Biochemist: The target is a DUF4325 domain-containing protein: MGDRHVFEDSQDERGSRRYADAYLDGDGRLVLSIHDLGPVVEDFFGCFEYESFTTFSVEQTTRLRADLGEDLIAAIGERFASQRELAEYAAALVGSGEHWSRAGD

The starting binder is a nanobody: EVQLVESGGGLVQAGGSLRLSCAASGFTVSTYDMGWYRQAPGKQRVVVASIFPGGSTRYPDSVKGRFTISRDNAKNTVYLQMNSLKPEDTAVYYCAKYDFRIGFNSFHWGQGTQVTVSS

Folding the sequences together gives this model.
């Protein structure tokens, strides 16, 4: 129930890294996160680190659990190959979550 | 279909000001990372301003205090206010949308607008 599912933990030839996952926060909300590091972030934002979070409300998460399964994180890991697939499915079913992002050092 | 249309470029004397506009369609500007980039002849395209969904902004030191990115969500439009312009600011300016879920290098770009700052 506090578990997370990792969709991506990759590194390119220049050493840029992407980490993408899904987890439940302390309030029981589904969170989709992306964390990018390195040269790619410098190319696009002029800094080393980029973070993105999409947070579904407790109501949205409850509806997703009703559709996908009581162990939501396990169900997500079994059904979706990528965070993008999950995000598109969830948005169509329960609406878009609240999105936040930043870039910095 | 995502479209970004820049306008407002032109010729201006050093010390002058210009305001660029980026009219967006096919998506909601407030829900994506948006930015302004510039490319001078023979140079790579570089970021000059970013605005994030929560409204925070980021600028490189070369333009901080002179350039301001903003958006008008009702018009689905992003702006770049450029003050105290210098000849070094001469470039084609591009508006861009970053699609963080697709992966690296997943920008949608406008066609660009020329800014020329004369000394």
């Amino acid at each position: 129930m506090g578990d997370r599912h990792v969709f991506e933990d990759s590194q390119d030839e220049r050493g840029s890294r992407r980490y993408a996952d899904a987890y439940l926060d302390g309030d029981g909300r589904l969170v989709l996160s992306i964390h990018d590091l390195g040269p790619v972030v410098e190319d696009f934002f002029g800094c080393f680190e980029y973070e993105s979070f999409t947070t579904f409300s407790v109501e949205q998460t409850t509806r997703l659990r009703a559709d996908l399964g009581e162990d939501l994180i396990a169900a997500i890991g079994e059904r979706f190959a990528s965070q993008r697939e999950l995000a598109e499915y969830a948005a169509a079913l329960v609406g878009s979550g609240e999105h936040w992002s930043r870039a910095g050092d | 279909e995502v479209q970004l249309v820049e306008s407002g470029g032109g010729l201006v004397q050093a010390g002058g000001s210009l305001r660029l506009s980026c009219a967006a369609s096919g998506f909601t500007v407030s829900t994506y990372d948006m930015g302004w980039y510039r490319q001078a002849p023979g140079k790579q395209r570089v970021v000059v301003a970013s605005i994030f969904p929560g409204g925070s902004t980021r600028y490189p030191d070369s333009v901080k205090g002179r350039f301001t990115i903003s958006r008008d969500n009702a018009k689905n439009t992003v702006y770049l206010q450029m003050n105290s312009l210098k000849p070094e600011d001469t470039a084609v300016y591009y508006c861009a949308k970053y699609d963080f879920r697709i992966g690296f290098n997943s920008f949608h770009w406008g066609q660009g607008t020329q800014v020329t700052v004369s000394s």

Where do they meet?

Structural biologist: On target strands bearing Arg18, Asp36, Tyr50 and His99 through Ala103, beside the helical residues Val40, Phe44 and Phe45. Numbering runs sequentially along each chain, without an antibody scheme. Every structure and binding effect we discuss is a computational prediction rather than a measurement.

Biochemist: Call the best binder so far the parent. The first step changes its proline 53 to threonine and phenylalanine 104 to leucine. Pro53, in CDR2, only grazes target His99 and Ser101; Phe104, in CDR3, rests on target Ser16 through Arg18, Asp36 and Val40. Harmful or helpful?

Structural biologist: Helpful, by prediction, and both edits carry forward. Thr53 lies against target His99 and hydrogen-bonds to Ser101 through both side chain and backbone, while Leu104 keeps the old contacts except Val40. Threonine offers a hydroxyl and a backbone NH that proline lacks, a plausible advantage, though neither edit is tested alone.

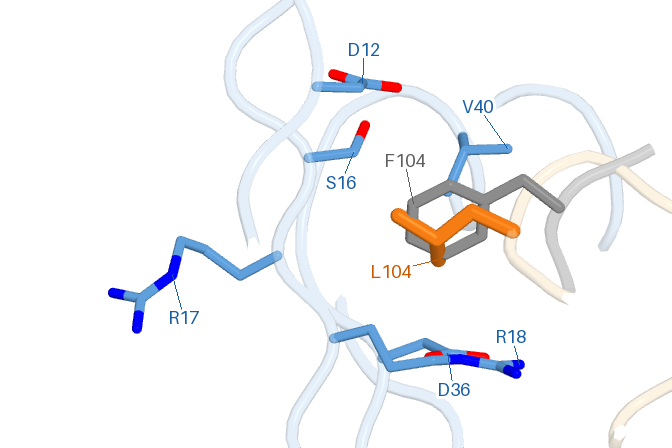
Phenylalanine 104 to leucine, with the old side chain gray, the new one orange, and target residues including Arg18, Asp36 and Val40 blue. Each close-up shows one of several predicted models, with close polar atoms joined by dashes; the discussion ignores those that don't recur across predictions.

Biochemist: Binder Tyr98, in CDR3, hydrogen-bonds to target Arg18 and Asp36 and touches Phe45 and Tyr50. Following tyrosine 98 to leucine, how does the binder compare with the parent?

Structural biologist: It is predicted to bind comparably, so the parent stays. Leu98 keeps only target Phe45, which suggests that the tyrosine's hydrogen bonds add little net benefit.

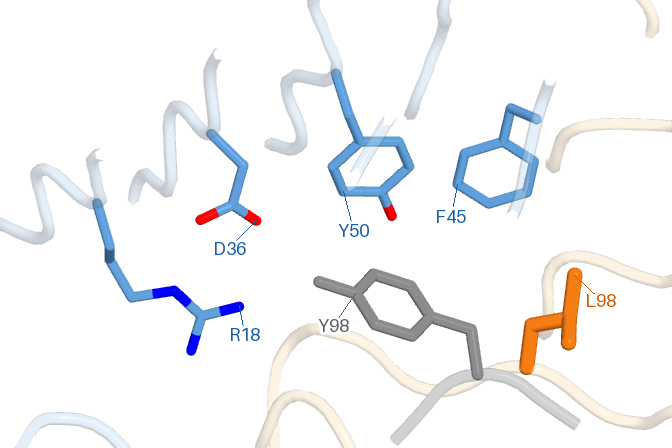
Tyrosine 98 to leucine beside target Arg18, Asp36, Phe45 and Tyr50.

Biochemist: Binder Leu104 lies along target Ser16 through Arg18 and Asp36. Which way does leucine 104 to isoleucine shift affinity?

Structural biologist: Downward, as modelled, so leucine remains. Ile104 trades those contacts for target Phe44, and binder Tyr98 loses its hydrogen bond to target Arg18. Branching next to the backbone may seat the loop less favorably.

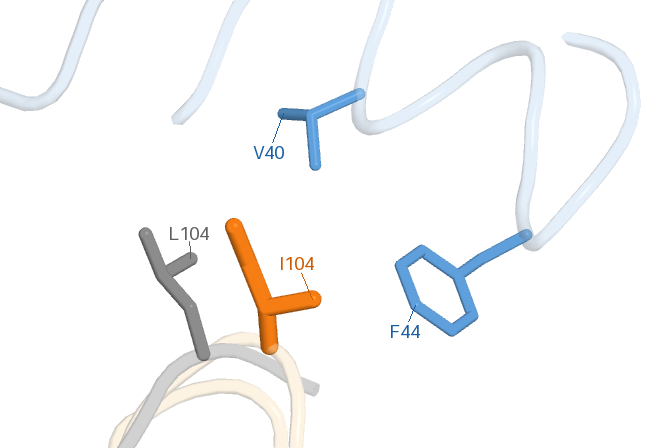
Leucine 104 to isoleucine near target Val40 and Phe44, with the old binder laid onto the new pose.

Biochemist: Take arginine 58 to serine with leucine 104 to alanine. Leu104 has those same contacts; Arg58, in CDR2, hydrogen-bonds to the target's Phe45 backbone and touches Cys47 and Ala103. Does this make a weaker binder?

Structural biologist: Not weaker, just about equivalent in prediction, and the parent stands. Ser58 keeps the hydrogen bond and target Cys47, while Ala104 merely brushes target Arg84. Binder Ser50 gains a hydrogen bond and packing with target Phe45, perhaps offsetting the lost contacts.

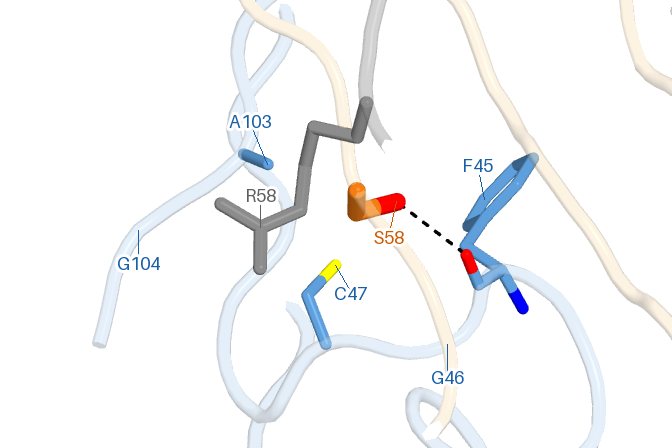
Arginine 58 to serine beside target Phe45, Cys47 and Ala103.

Biochemist: Binder Asp33, in CDR1, hydrogen-bonds to target Tyr50 and Ser101, and binder Tyr98 to target Arg18 and Asp36. Tell me whether aspartate 33 to leucine with tyrosine 98 to lysine affects binding.

Structural biologist: It seems to: predicted binding weakens greatly, and both are dropped. The binder cannot be placed reliably, so its new contacts are unknown. Leucine cannot make aspartate's hydrogen bonds, and lysine could put a charge against target Phe45; either might be responsible.

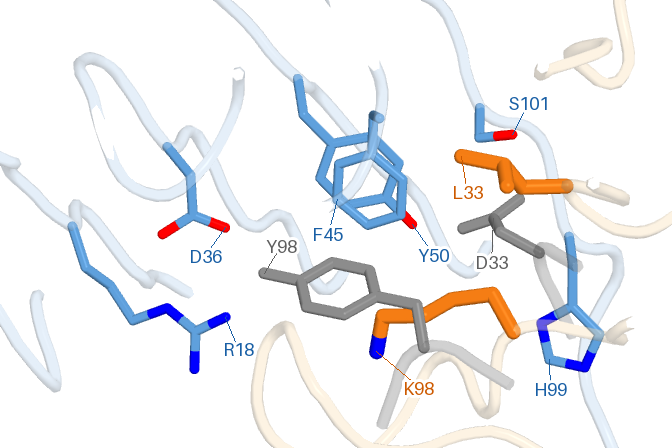
Tyrosine 98 to lysine and aspartate 33 to leucine, with target Arg18, Asp36, Phe45, Tyr50 and Ser101.

Biochemist: Binder Arg58 still meets target Phe45, Cys47 and Ala103, and binder Tyr98 target Arg18, Asp36, Phe45 and Tyr50. Is binding lost with arginine 58 to histidine plus tyrosine 98 to isoleucine?

Structural biologist: No, a gain is predicted, and this becomes the parent. His58 keeps the hydrogen bond to the target's Phe45 backbone and settles against Gly46 and Cys47. Ile98 touches target Phe45, and binder Gly54 gains a backbone hydrogen bond with target Ser101. More compact side chains may fit better around Phe45, but the credit belongs to the pair.

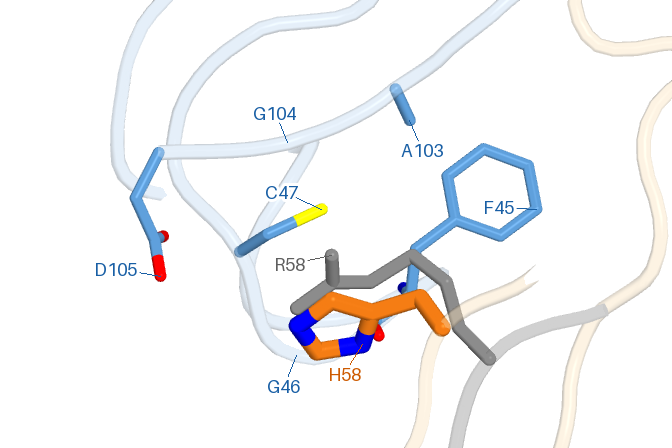
Arginine 58 to histidine beside target Phe45, Gly46 and Cys47.

Biochemist: Now threonine 31 to lysine, in CDR1, with threonine 53 to histidine. Thr31's backbone hydrogen-bonds to target His99, and Thr53 bonds to both His99 and Ser101. Does this step help or harm?

Structural biologist: It is predicted to do considerable harm, so both threonines stay. Lys31 finds no lasting partner. His53 reaches target Trp100 but lacks threonine's side-chain hydrogen bonds to Ser101. That loss may matter, though the two edits cannot be separated here.

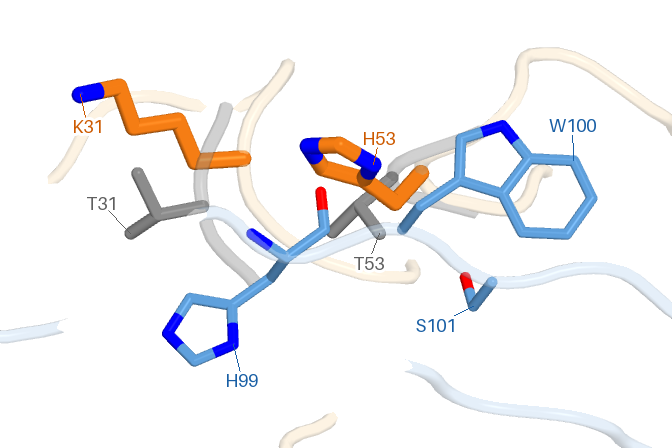
Threonine 53 to histidine and threonine 31 to lysine near target His99, Trp100 and Ser101.

Biochemist: Binder Ser50, in CDR2, hardly reaches target Phe45. After serine 50 to isoleucine, how does binding compare?

Structural biologist: It is computed to be worse than the parent's, and serine stays. Ile50 does press against target Phe45, but binder His58 loses its hydrogen bond to that residue's backbone, bonding to Gly46 instead. The added bulk may displace well-seated neighbors.

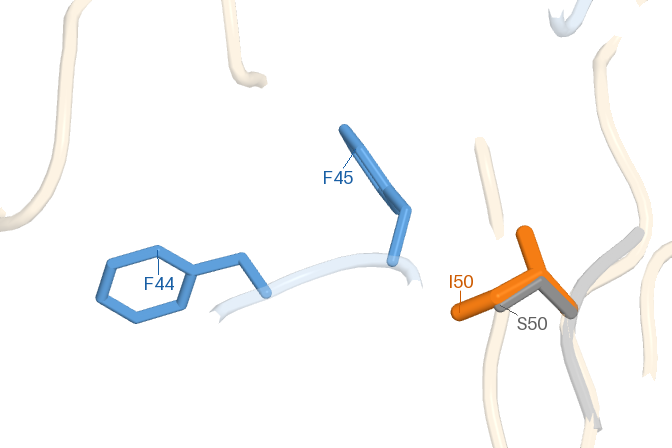
Serine 50 to isoleucine beside target Phe44 and Phe45.

Biochemist: Predict the direction for threonine 53 to tryptophan alone, given Thr53's hydrogen bonds to target His99 and Ser101.

Structural biologist: Steeply downward in expected affinity, so the parent holds. Trp53 lies against target His99 and Trp100 and keeps its backbone hydrogen bond, but the side-chain bonds vanish, as does binder Gly54's bond to target Ser101. A large ring apparently cannot replace a well-placed hydroxyl.

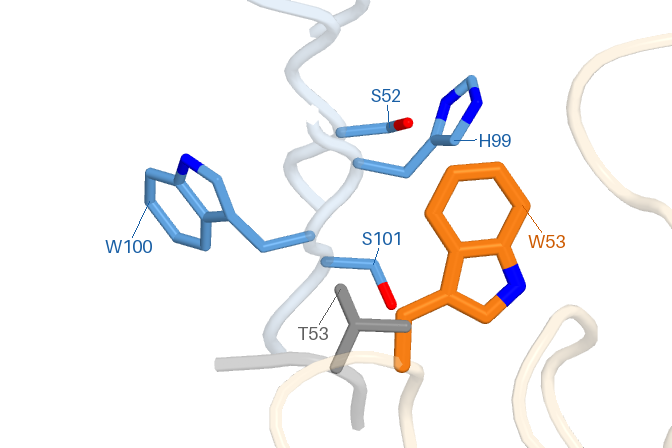
Threonine 53 to tryptophan near target His99, Trp100 and Ser101.

Biochemist: Next door, binder Gly54 pairs backbone to backbone with target Ser101. I wonder whether glycine 54 to histidine makes a weaker binder.

Structural biologist: Yes, far weaker by prediction, and glycine stays. His54 keeps that pairing and touches target Trp100, but binder Thr53 loses its bond to the target's His99 backbone. The turn may need glycine's small size or flexibility.

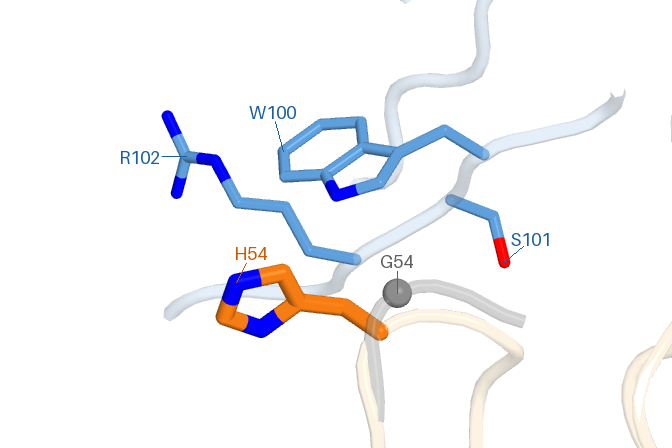
Glycine 54 to histidine beside target Trp100, Ser101 and Arg102.

Biochemist: Does aspartate 33 to glutamate affect binding? Asp33 rests on target Tyr50 and hydrogen-bonds to it and Ser101.

Structural biologist: It doesn't appear to in the predictions, so aspartate remains. Glu33 preserves both hydrogen bonds and also touches target Phe45. A carboxylate at either length seems able to serve those two hydroxyls.

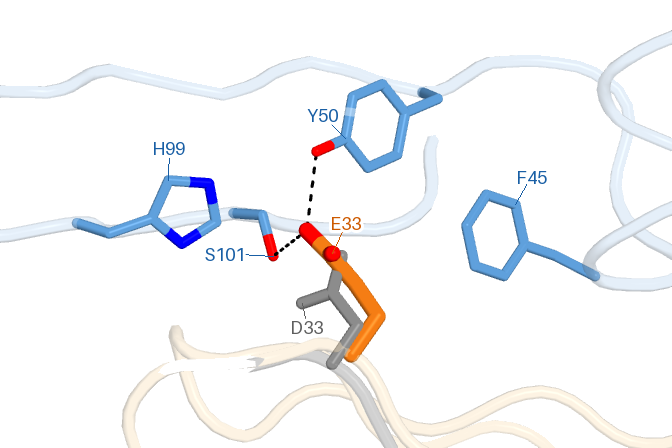
Aspartate 33 to glutamate with target Phe45, Tyr50 and Ser101.

Biochemist: In this parent, Leu104 only skims target Phe44, while Thr53 bonds to target His99 and Ser101. Is binding lost with threonine 53 to asparagine plus leucine 104 to phenylalanine?

Structural biologist: Yes, modelled binding declines sharply, and neither is kept. Phe104 leans on target Phe44. Asn53 touches target His99 and Trp100 but hydrogen-bonds only through its backbone. Polarity without threonine's geometry may be insufficient, although Phe104 could share the blame.

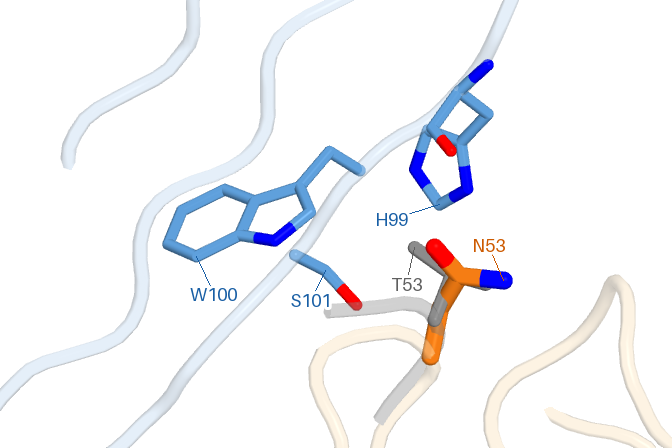
Threonine 53 to asparagine beside target His99, Trp100 and Ser101.

Biochemist: Binder Phe52, in CDR2, nestles among target Phe45, Tyr50, Arg102 and Ala103, while binder Leu104 just brushes Phe44. Is phenylalanine 52 to glycine with leucine 104 to tyrosine harmful or helpful?

Structural biologist: Very harmful, the prediction says, so the parent stays. Gly52 scarcely reaches target Ser101, and Tyr104 meets target Val40 and Phe44. Removing the ring at 52 probably leaves a cavity, though this step does not isolate that effect.

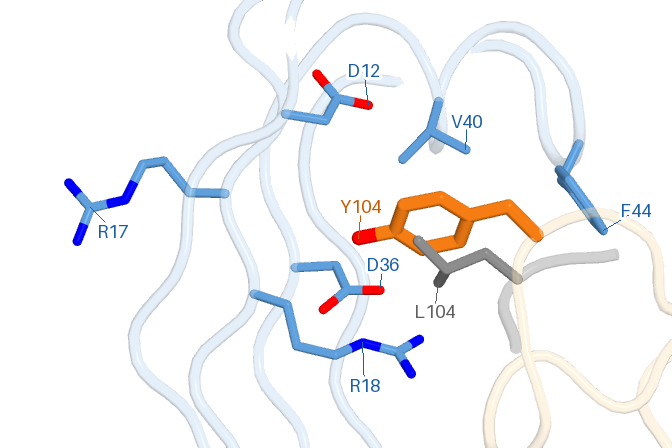
Leucine 104 to tyrosine with target Arg18, Asp36, Val40 and Phe44.

Biochemist: Consider histidine 58 to arginine with phenylalanine 100 to proline. His58 meets target Phe45 through Cys47; Phe100, in CDR3, covers target Asp36, Val40, Val41, Phe44, Phe45 and Tyr50. How does this compare with the parent?

Structural biologist: It is expected to bind far worse and is set aside. Arg58 hydrogen-bonds to the target's Gly46 backbone instead of Phe45. Pro100 keeps a backbone bond to target Arg18 but packs only against Ile34 and Tyr50. Uncovering the hydrophobic helix face is a likely cost, with arginine's share unknown.

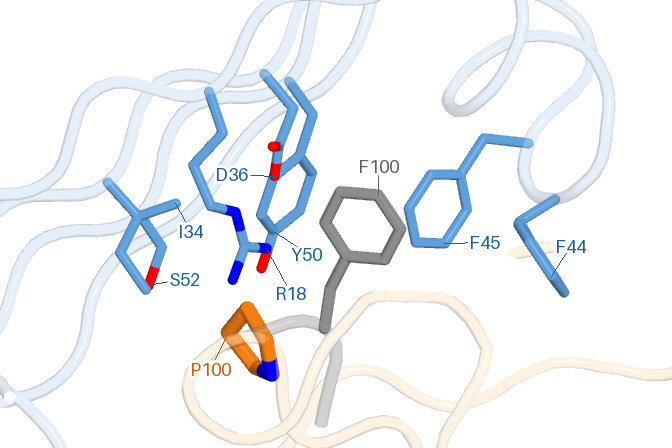
Phenylalanine 100 to proline among target Arg18, Ile34, Phe44, Phe45 and Tyr50.

Biochemist: Which way does affinity move with histidine 58 to arginine plus isoleucine 98 to phenylalanine? Both old residues contact target Phe45.

Structural biologist: Far downward, as computed, and neither carries forward. Arg58 forms a salt bridge with target Asp105 but lacks the Phe45 hydrogen bond, and Phe98 touches target Phe44 and Phe45. Hydrogen bonds from binder Thr53 to target His99 and binder Arg101 to target Arg18 disappear, so the larger pair may unseat the wider interface.

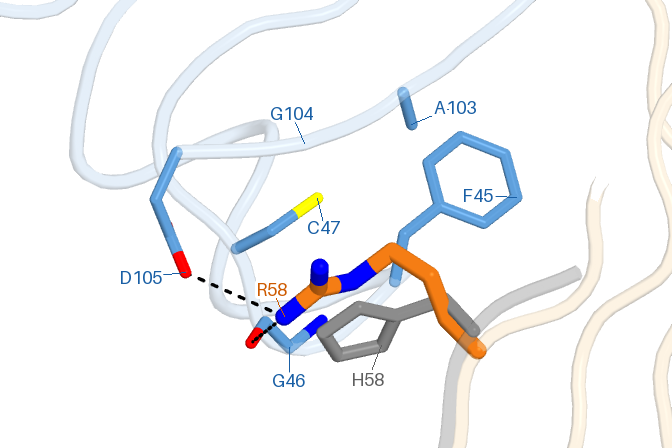
Histidine 58 to arginine near target Phe45, Cys47, Ala103 and Asp105.

Biochemist: Binder Ser106, in CDR3, has no persistent contact with the target. Does serine 106 to glycine make a weaker binder?

Structural biologist: Not weaker; it is predicted to be stronger, in fact, and the edit is kept. Gly106 has no stable partner either, and binder Asp33 loses its packing on target Tyr50, so the contacts don't explain the gain. Glycine might let the loop bend more easily.

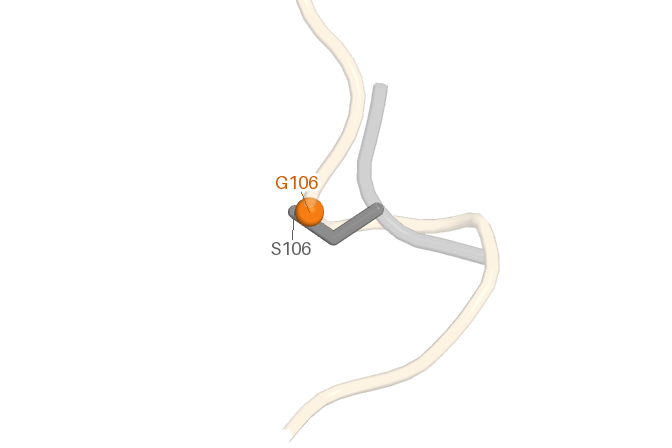
Serine 106 to glycine, with no target residue near enough to be drawn.

Biochemist: Which design is best overall?

Structural biologist: This one, predicted to bind far better than the start: EVQLVESGGGLVQAGGSLRLSCAASGFTVSTYDMGWYRQAPGKQRVVVASIFTGGSTHYPDSVKGRFTISRDNAKNTVYLQMNSLKPEDTAVYYCAKIDFRIGLNGFHWGQGTQVTVSS

It carries proline 53 to threonine, arginine 58 to histidine, tyrosine 98 to isoleucine, phenylalanine 104 to leucine and serine 106 to glycine.

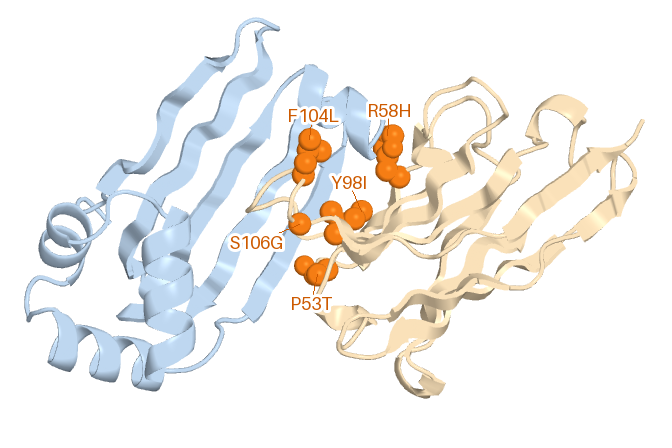
The whole final complex, target pale blue and binder pale orange, with side chains that differ from the start as orange spheres.

Biochemist: So what does this target want from a binder?

Structural biologist: The predictions favor hydrophobic cover over target Phe44, Phe45 and Tyr50, supplied by aromatic binder Phe52 and Phe100 with Val47, Ile98, Leu104 and Phe107. They also favor precise hydrogen bonds: binder Thr53 and Gly54 along the target's His99 to Ser101 strand, a carboxylate at binder 33 for target Tyr50 and Ser101, and binder His58, paired with Ile98, at the target's Phe45 backbone. Glycine is preferred at binder 106.

On the binder, they argue against bulk at 50, 53 or 54 and isoleucine at 104. Judging only from paired edits, they also discourage removing the rings at 52 and 100 or the carboxylate at 33, and placing lysine or phenylalanine at 98. Extra packing is often a poor trade here when it displaces existing hydrogen bonds.